# Mutating a minibinder against a group 1 truncated hemoglobin

The target is a group 1 truncated hemoglobin from Bdellovibrionota: MKLMPDNELMSWTKKVSTRFYELVFEDPWFSKIFRNVDQEIITSQQADFMTGALGGPKLFGGRMPKDAHPHIWVDEKIWEYRENLLKQTFEELYVPLDLREKWLAIDNAFKRSILNTGDKSECFGRYKTDEIIYEPMPEYLKKKKAS

The starting binder has 91 residues: SEDLMEMLEEAQEQVDEEIERARRGGENNLEEAFDFVFDMYIEVLLELDEESEGGMSEEEEEQYEFVLDVLEELIKMLGEEMRRELRRRRR

Backbone model:
Amino acid sequence: MKLMPDNELMSWTKKVSTRFYELVFEDPWFSKIFRNVDQEIITSQQADFMTGALGGPKLFGGRMPKDAHPHIWVDEKIWEYRENLLKQTFEELYVPLDLREKWLAIDNAFKRSILNTGDKSECFGRYKTDEIIYEPMPEYLKKKKAS
Amino acid sequence: SEDLMEMLEEAQEQVDEEIERARRGGENNLEEAFDFVFDMYIEVLLELDEESEGGMSEEEEEQYEFVLDVLEELIKMLGEEMRRELRRRRR
């Protein structure tokens, strides 16, 4: 299902991925999850993957999302926070609603393969550690509703 | 379902054929196979997510997950072979 011309789609996936990871790497807590990850590399990988997944050209090298970050343990709070940063990105950039819906559908379909998983077998050689990274949401973020 | 397994068999045969052609150094359709398998993977993934919301048996879910696992491996194999061919062309 093609939402728009390929060049327009590629422009959007690049813009969204770039801004999304800016928010990720600027976040005092969430950035710790990505401390061994190169921002430009992961931004490019996400943009290429999502371009293909949204019906555009297949430019990525065949590495799937669960294998891209096997060394990170993702719990429900981490997933929700990530999703909120992505939605914030969509709003900041005025991303077309059809694109947002399709992007979120794909993201959420990957949720079950990512939640509560970690795989040390893929960590060796790509990252500085062979240990699973887990940074649970700090308490000060869990209590934001009380204001 | 039976349709999922038939699709998987066809995809696997096409991938095996194109990888064999690439390794022999002849003409191949690796990029077309990659596009086909990747699009199939996304369609199956979205279908699993949609169907699971409506209540899915454990057997059906396991079948979807098996198909996704195999498609994922085929995507990785094709990607590796395409990178191998790209390195050859640079020489």

Every structure and outcome here comes from prediction, and nothing has been measured.

The binder's helix 2 lays F38, Y41, I42, L45 and L46 across a mostly nonpolar target surface that includes F49, A53, M64, I106 and F110. Helix 3 follows the target's loop from G61 to M64 and reaches its charged K66 and D67. Each candidate is made from, and compared with, the best design so far, called the parent.

## L46W, L48N and R83A

Binder L46 rests on target A105 and I106, L48 grazes target R112, and R83 hydrogen-bonds to the backbone of target G61. The candidate scores far below the parent. It cannot be placed reliably on the target, so contacts offer no explanation, though tryptophan may be too bulky at 46.

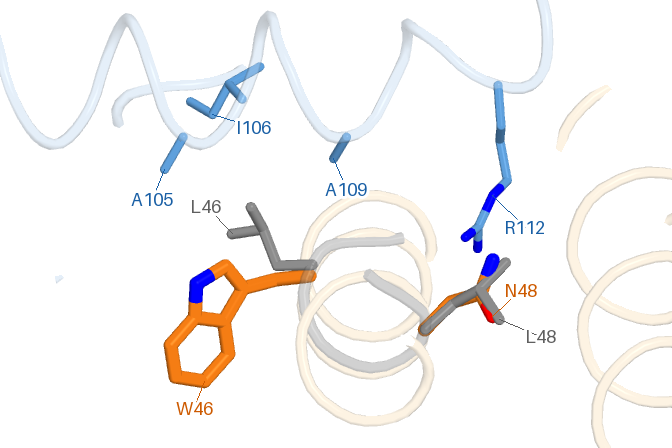
L46W and L48N, laid onto the parent's pose near target A105, I106 and R112, with old side chains gray, new ones orange and target residues blue. These views use one predicted model apiece and draw its polar contacts as dashes; the discussion ignores those that don't recur across predictions.

## F38W, D49E and I75V

Binder F38 nestles among target F49, G52, A53, K58 and F60, while D49 meets target A109 and I75 covers target G62 and M64. This combination underperforms in silico. W38 adds contact with target M64 and a hydrogen bond to the G52 backbone, E49 keeps its partner, and V75 loses target M64. Shortening residue 75 may cost more than the larger ring gains.

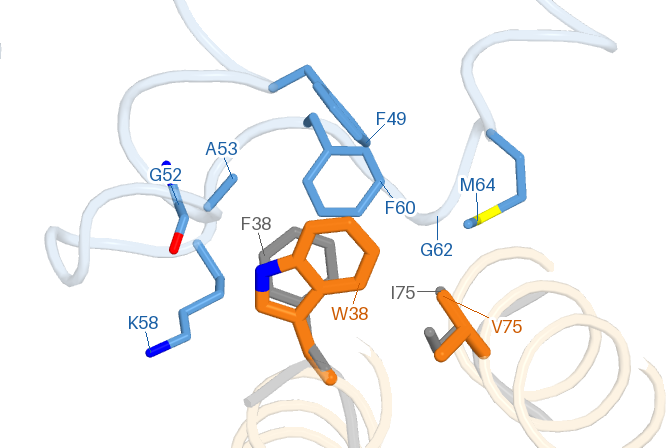
F38W and I75V beside target F49, G52, F60 and M64.

## E51R and K76E

Binder E51 has no lasting contact, whereas K76 forms a salt bridge with target D67. The result is about level with the parent, which is kept. Neither new residue engages the target, suggesting that the bridge is dispensable.

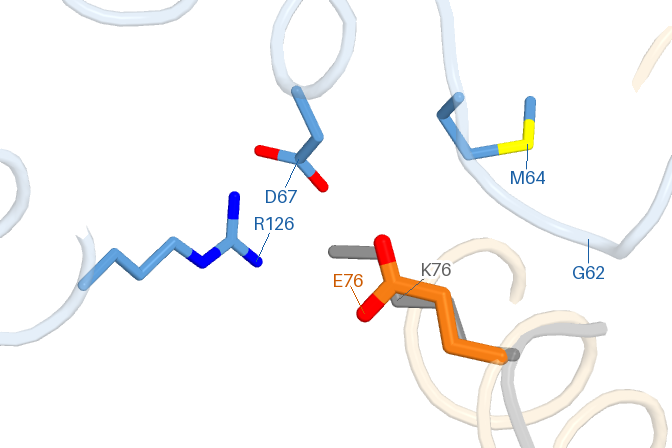
K76E near target M64 and D67.

## F34S and D39Y

On helix 2, F34 lies against target K58, F60 and G62, and D39 pairs with the charge of that same lysine. The change is computed to be unfavorable. S34 hydrogen-bonds to target K58 and Y39 to the backbone of target G56, but these bonds apparently cannot replace the aromatic packing and salt bridge.

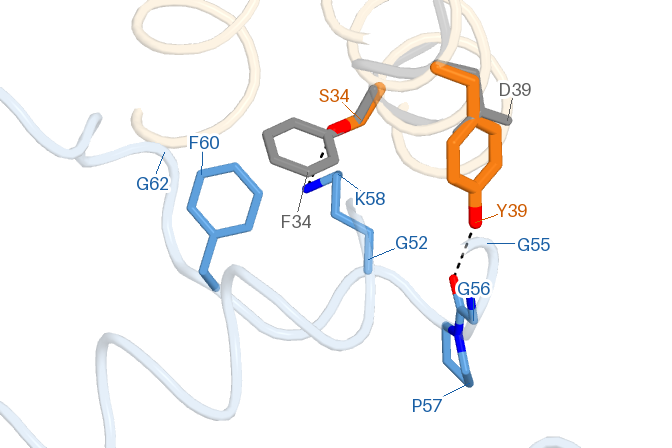
F34S and D39Y with target G56, K58, F60 and G62.

## F38M and D39N

Binder F38 occupies the patch around target F49 and F60, next to the bridge from D39 to target K58. The candidate underperforms severely in silico, and no dependable binding arrangement emerges. Flexible methionine may be a poor substitute for a flat ring, although the neighboring charge disappears too.

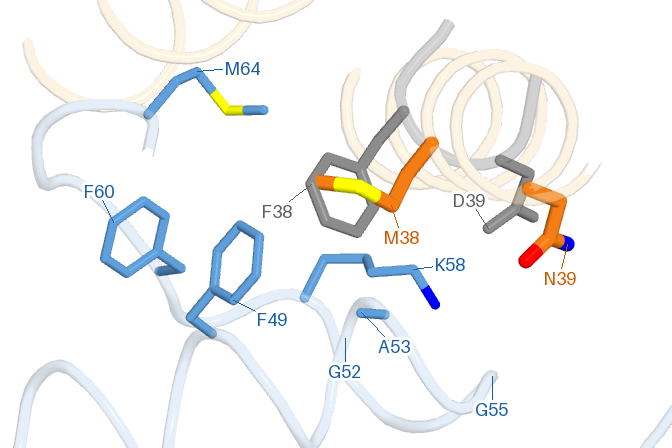
F38M and D39N with target F49, A53, K58 and F60.

## L48I and E72D

Binder L48 brushes target R112. On helix 3, E72 touches target M64 and bridges to K66, close to the target's acidic D67. This pair scores below the parent. I48 stays marginal, while the shorter D72 loses both useful contacts yet remains near target D67, plausibly leaving repulsion uncompensated.

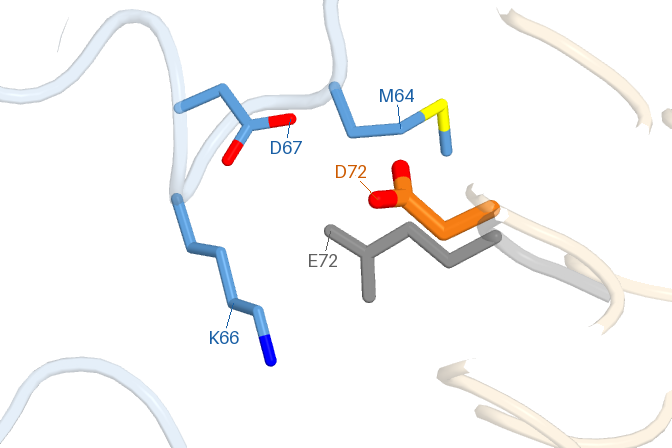
E72D beside target M64, K66 and D67.

## F38Y and Y41Q

Binder F38 sits by target F49, A53 and F60, and Y41 spans target M64 and F110. Replacing both is computed to be strongly unfavorable. Y38 hydrogen-bonds to the backbone of target F49 but leaves A53 and F60, and Q41 loses target F110. Although binder M82, R83 and L86 now reach target F60, the original aromatic fit seems to matter more.

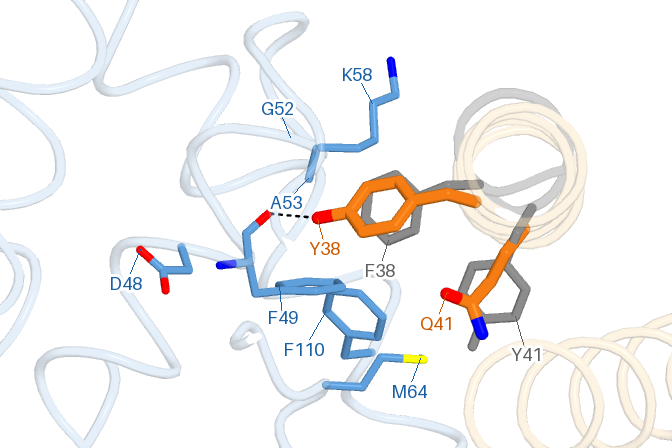
F38Y and Y41Q among target F49, A53, M64 and F110.

## E65D and E72N

Binder E65 only skims target R112, while E72 engages target M64 and K66. The computed outcome is essentially unchanged, and the parent stays. D65 forms a salt bridge with target R112, which binder E61 also contacts, and N72 retains only faint contacts. Unlike aspartate, asparagine brings no negative charge near target D67, which may help offset the losses, as may the new bridge.

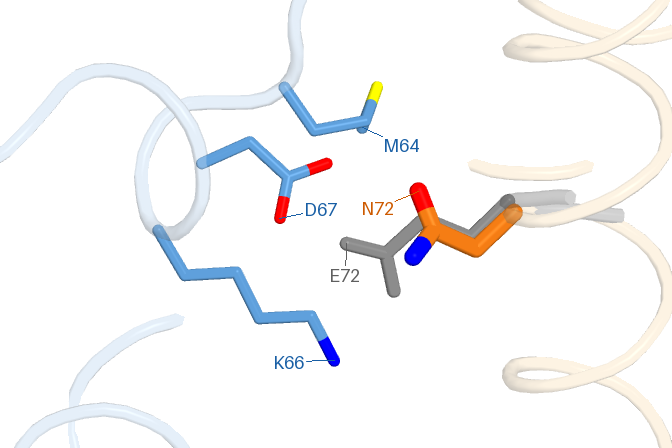
E72N beside target M64, K66 and D67.

## D39W, L46R and L48W

Binder D39 bridges to target K58, L46 covers target A105 and I106, and L48 lies at the edge of target R112. The candidate roughly ties with the parent and is set aside. Neither tryptophan holds a contact, and R46 hardly reaches the target. The binder shifts, letting D35 bridge to target K58 and F38 meet target M64, which may compensate.

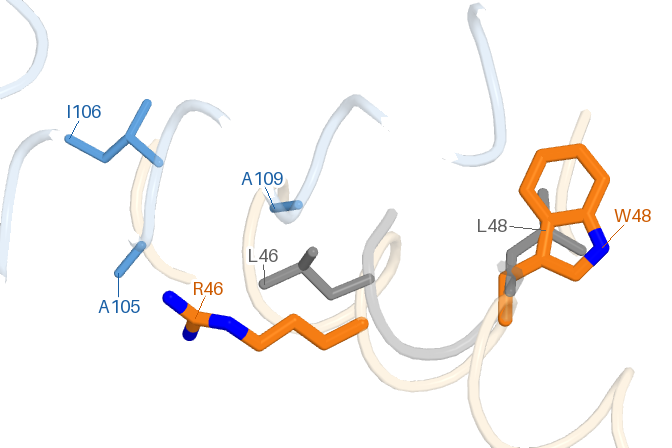
L46R and L48W near target A105, I106 and A109, with the old binder laid onto the new pose.

## K76D and G79N

On helix 3, K76 pairs with target D67, and G79 scarcely meets target G61. This candidate outperforms the parent in silico and takes its place. N79 presses against target G61 and hydrogen-bonds to the G62 backbone, while D76 sits near the like-charged target D67. Glycines leave a loop's backbone accessible to an amide, so N79 is a plausible source of the gain, though it is not tested alone.

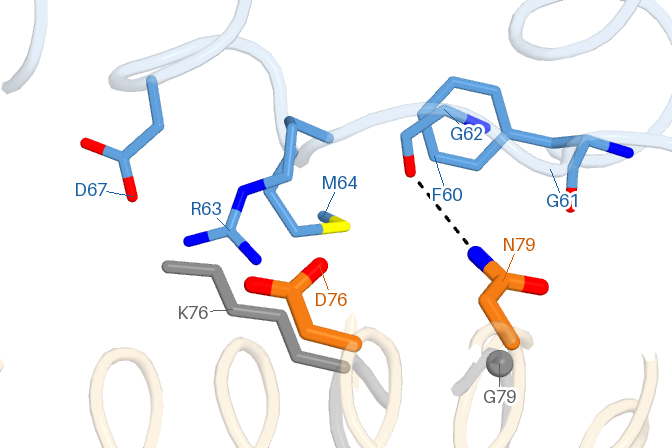
K76D and G79N along target G61, G62, M64 and D67.

## Y41F, L46A and D76N

In the new parent, Y41 contacts target M64 and F110, L46 touches target I106, and D76 neighbors target D67. The set scores far below that parent. F41 keeps its partners, and N76 meets target R63 and hydrogen-bonds to D67. However, A46 falls out of contact and binder F38 loses target F60. Reduced packing or the missing tyrosine hydroxyl could be responsible, as could the change at 76.

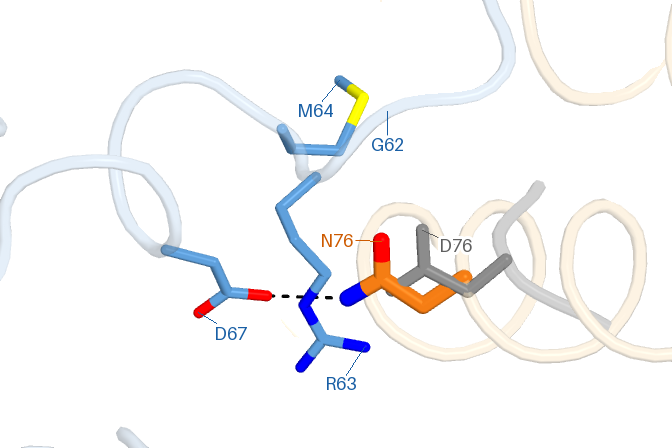
D76N with target R63, M64 and D67.

## D69S, E73D and M82K

Binder D69 forms a salt bridge with target K66, while E73 and M82 have no stable partners. The mutations are computed to be favorable, and all three pass into the new parent. S69 hydrogen-bonds to target K66, D73 takes over the salt bridge, and K82 stays free. Holding the lysine from successive helical turns may explain the improvement.

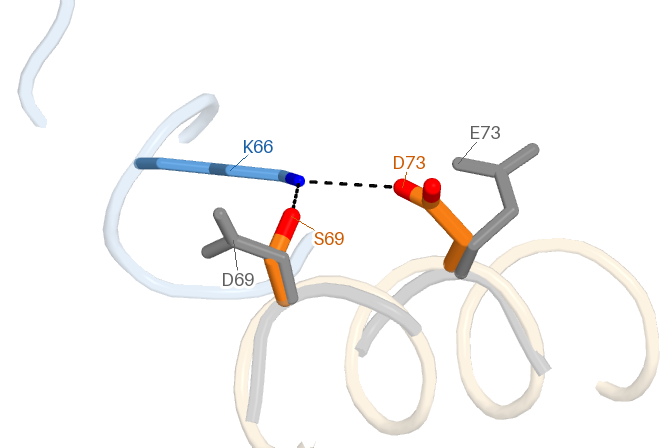
D69S and E73D around target K66.

## R21K and R91Q

Neither R21 in binder helix 1 nor R91 at the chain's end engages the target. The candidate scores on a par with the parent and is not adopted. Both replacements also stay clear of the interface, which probably explains the tie.

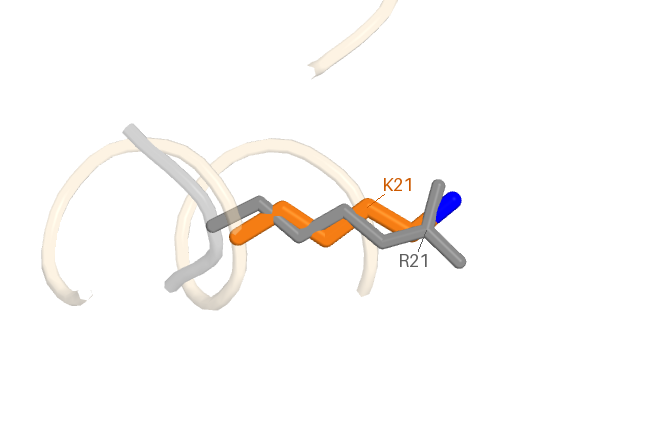
R21K, with no target residue near enough to draw.

## M5L, D35N and S52A

Binder M5 lacks a steady contact, D35 leans on target K58, and S52 hydrogen-bonds to target R112. The prediction barely moves, so the parent remains. L5 stays unengaged, N35 preserves the packing, and A52 gives up the hydrogen bond, which therefore seems to contribute little.

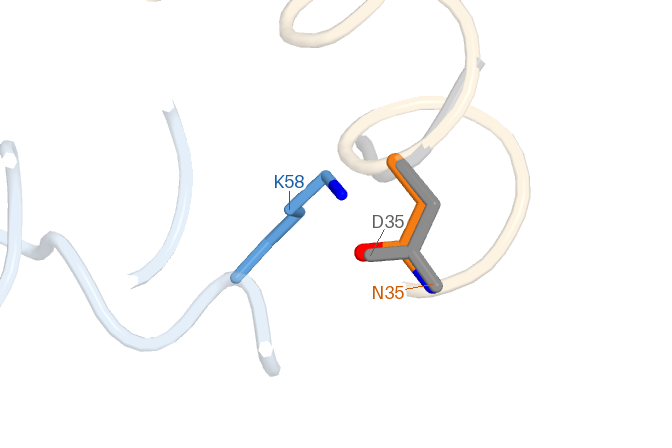
D35N next to target K58.

## Y41R, D49R and S69G

Binder Y41 lies across target M64 and F110, D49 touches target A109, and S69 bonds to target K66. The trio underperforms by a wide margin in silico. R41 loses target M64 and G69 releases target K66, although R49 adds target N108 and D76 bridges to target R63. Placing a charge at 41, against nonpolar side chains, is one likely cost.

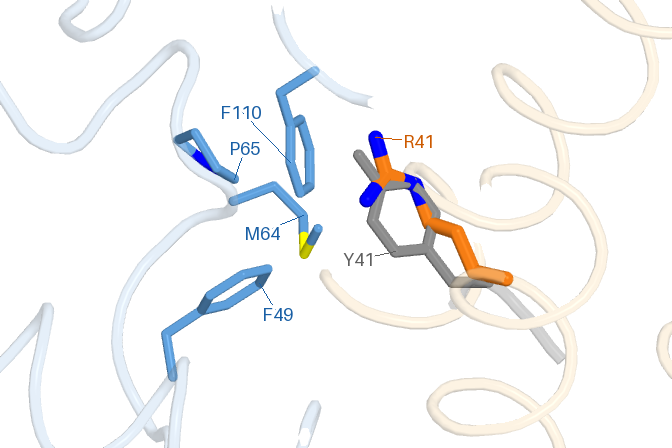
Y41R among target F49, M64 and F110.

## F36V and E51A

F36 and E51 belong to binder helix 2 but make no persistent target contact. Their replacement is computed to be neutral and is not carried forward. V36 and A51 are equally uninvolved, so these positions appear tolerant.

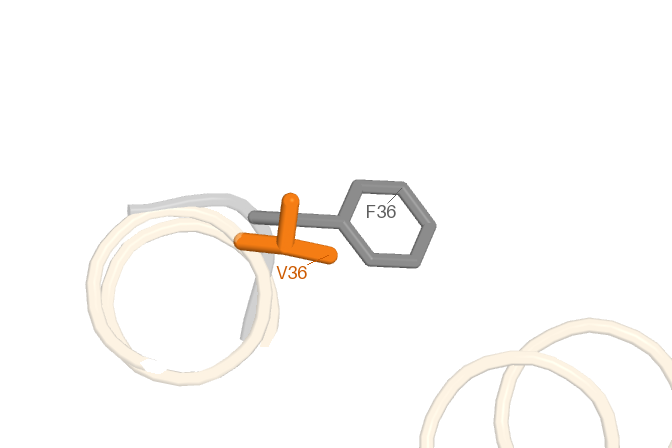
F36V, with no target residue close enough to show.

## L45M, D49Y and I75S

Binder L45 rests on target A109 and F110, D49 on target A109, and I75 on target M64. The candidate scores below the parent. M45 loses target A109, Y49 adds target N108, and S75 still meets target M64. Elsewhere, binder L30 and E31 replace F38 against target F60, and R83 loses its backbone bond. A small polar residue at 75 may support the target's loop less well.

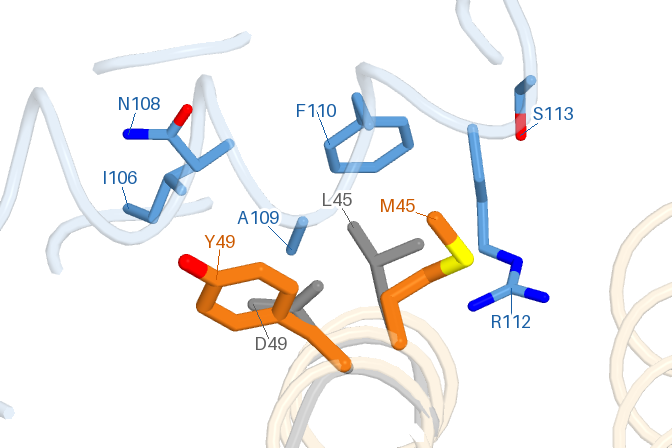
L45M and D49Y facing target N108, A109 and F110.

## Y41W and D76N

Binder Y41 contacts target M64 and F110, and in this parent D76 both touches target M64 and hydrogen-bonds to its backbone. The pair is computed to be highly unfavorable. W41 reaches target F49, but binder I42 loses that residue, F38 loses target F60, and N76 only grazes target M64. The larger ring may displace its neighbors, though D76N could share the blame.

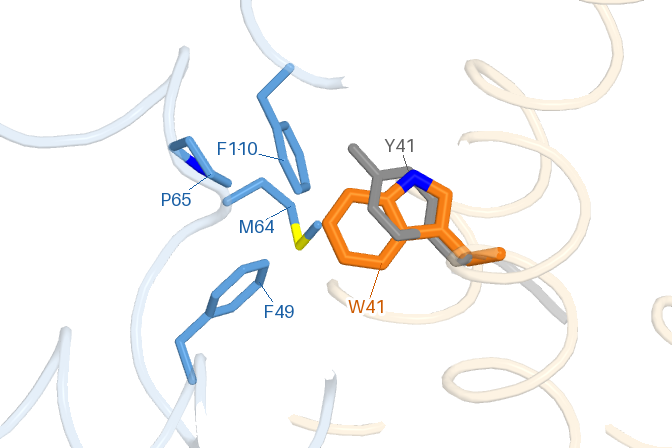
Y41W among target F49, M64 and F110.

## The resulting design: D69S, E73D, K76D, G79N and M82K

The best design carries five mutations, all in helix 3, and scores above the start with a confidently predicted interface: SEDLMEMLEEAQEQVDEEIERARRGGENNLEEAFDFVFDMYIEVLLELDEESEGGMSEEEEEQYEFVLSVLEDLIDMLNEEKRRELRRRRR

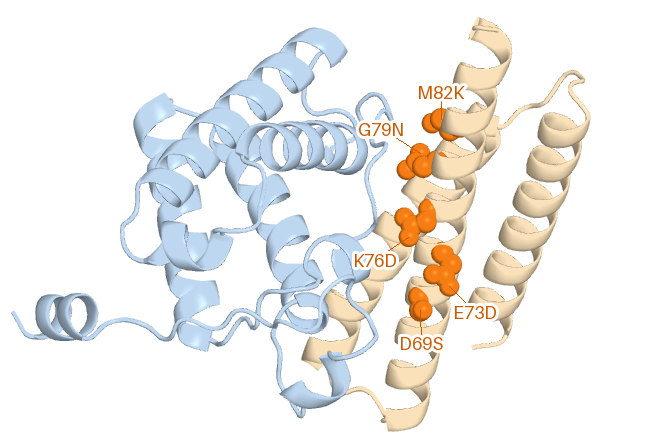
The whole complex, with the target pale blue, the binder pale orange and side chains that differ from the start as orange spheres.

## What the target wants

On binder helix 2, the predictions favor phenylalanine at 38, between target F49 and F60, and tyrosine at 41, across target M64 and F110. Aliphatic I42 and L45 extend this nonpolar face. Every candidate that alters 38 or 41 scores lower, far lower for 41, although each also carries other mutations. Binder D39 and L46 seem less essential, since a shifted pose tolerates their loss.

On helix 3, the predictions favor isoleucine at 75 against target M64, with polar groups around it: asparagine at 79 for the target's loop backbone, aspartate at 76 for the backbone of target M64, and serine at 69 with aspartate at 73 for target K66.

They argue against resizing the two central aromatics or making them more polar, shrinking residue 75, and shortening E72 while keeping its charge near target D67. An added hydrogen bond is no assurance of better predicted binding when existing packing is lost along the way.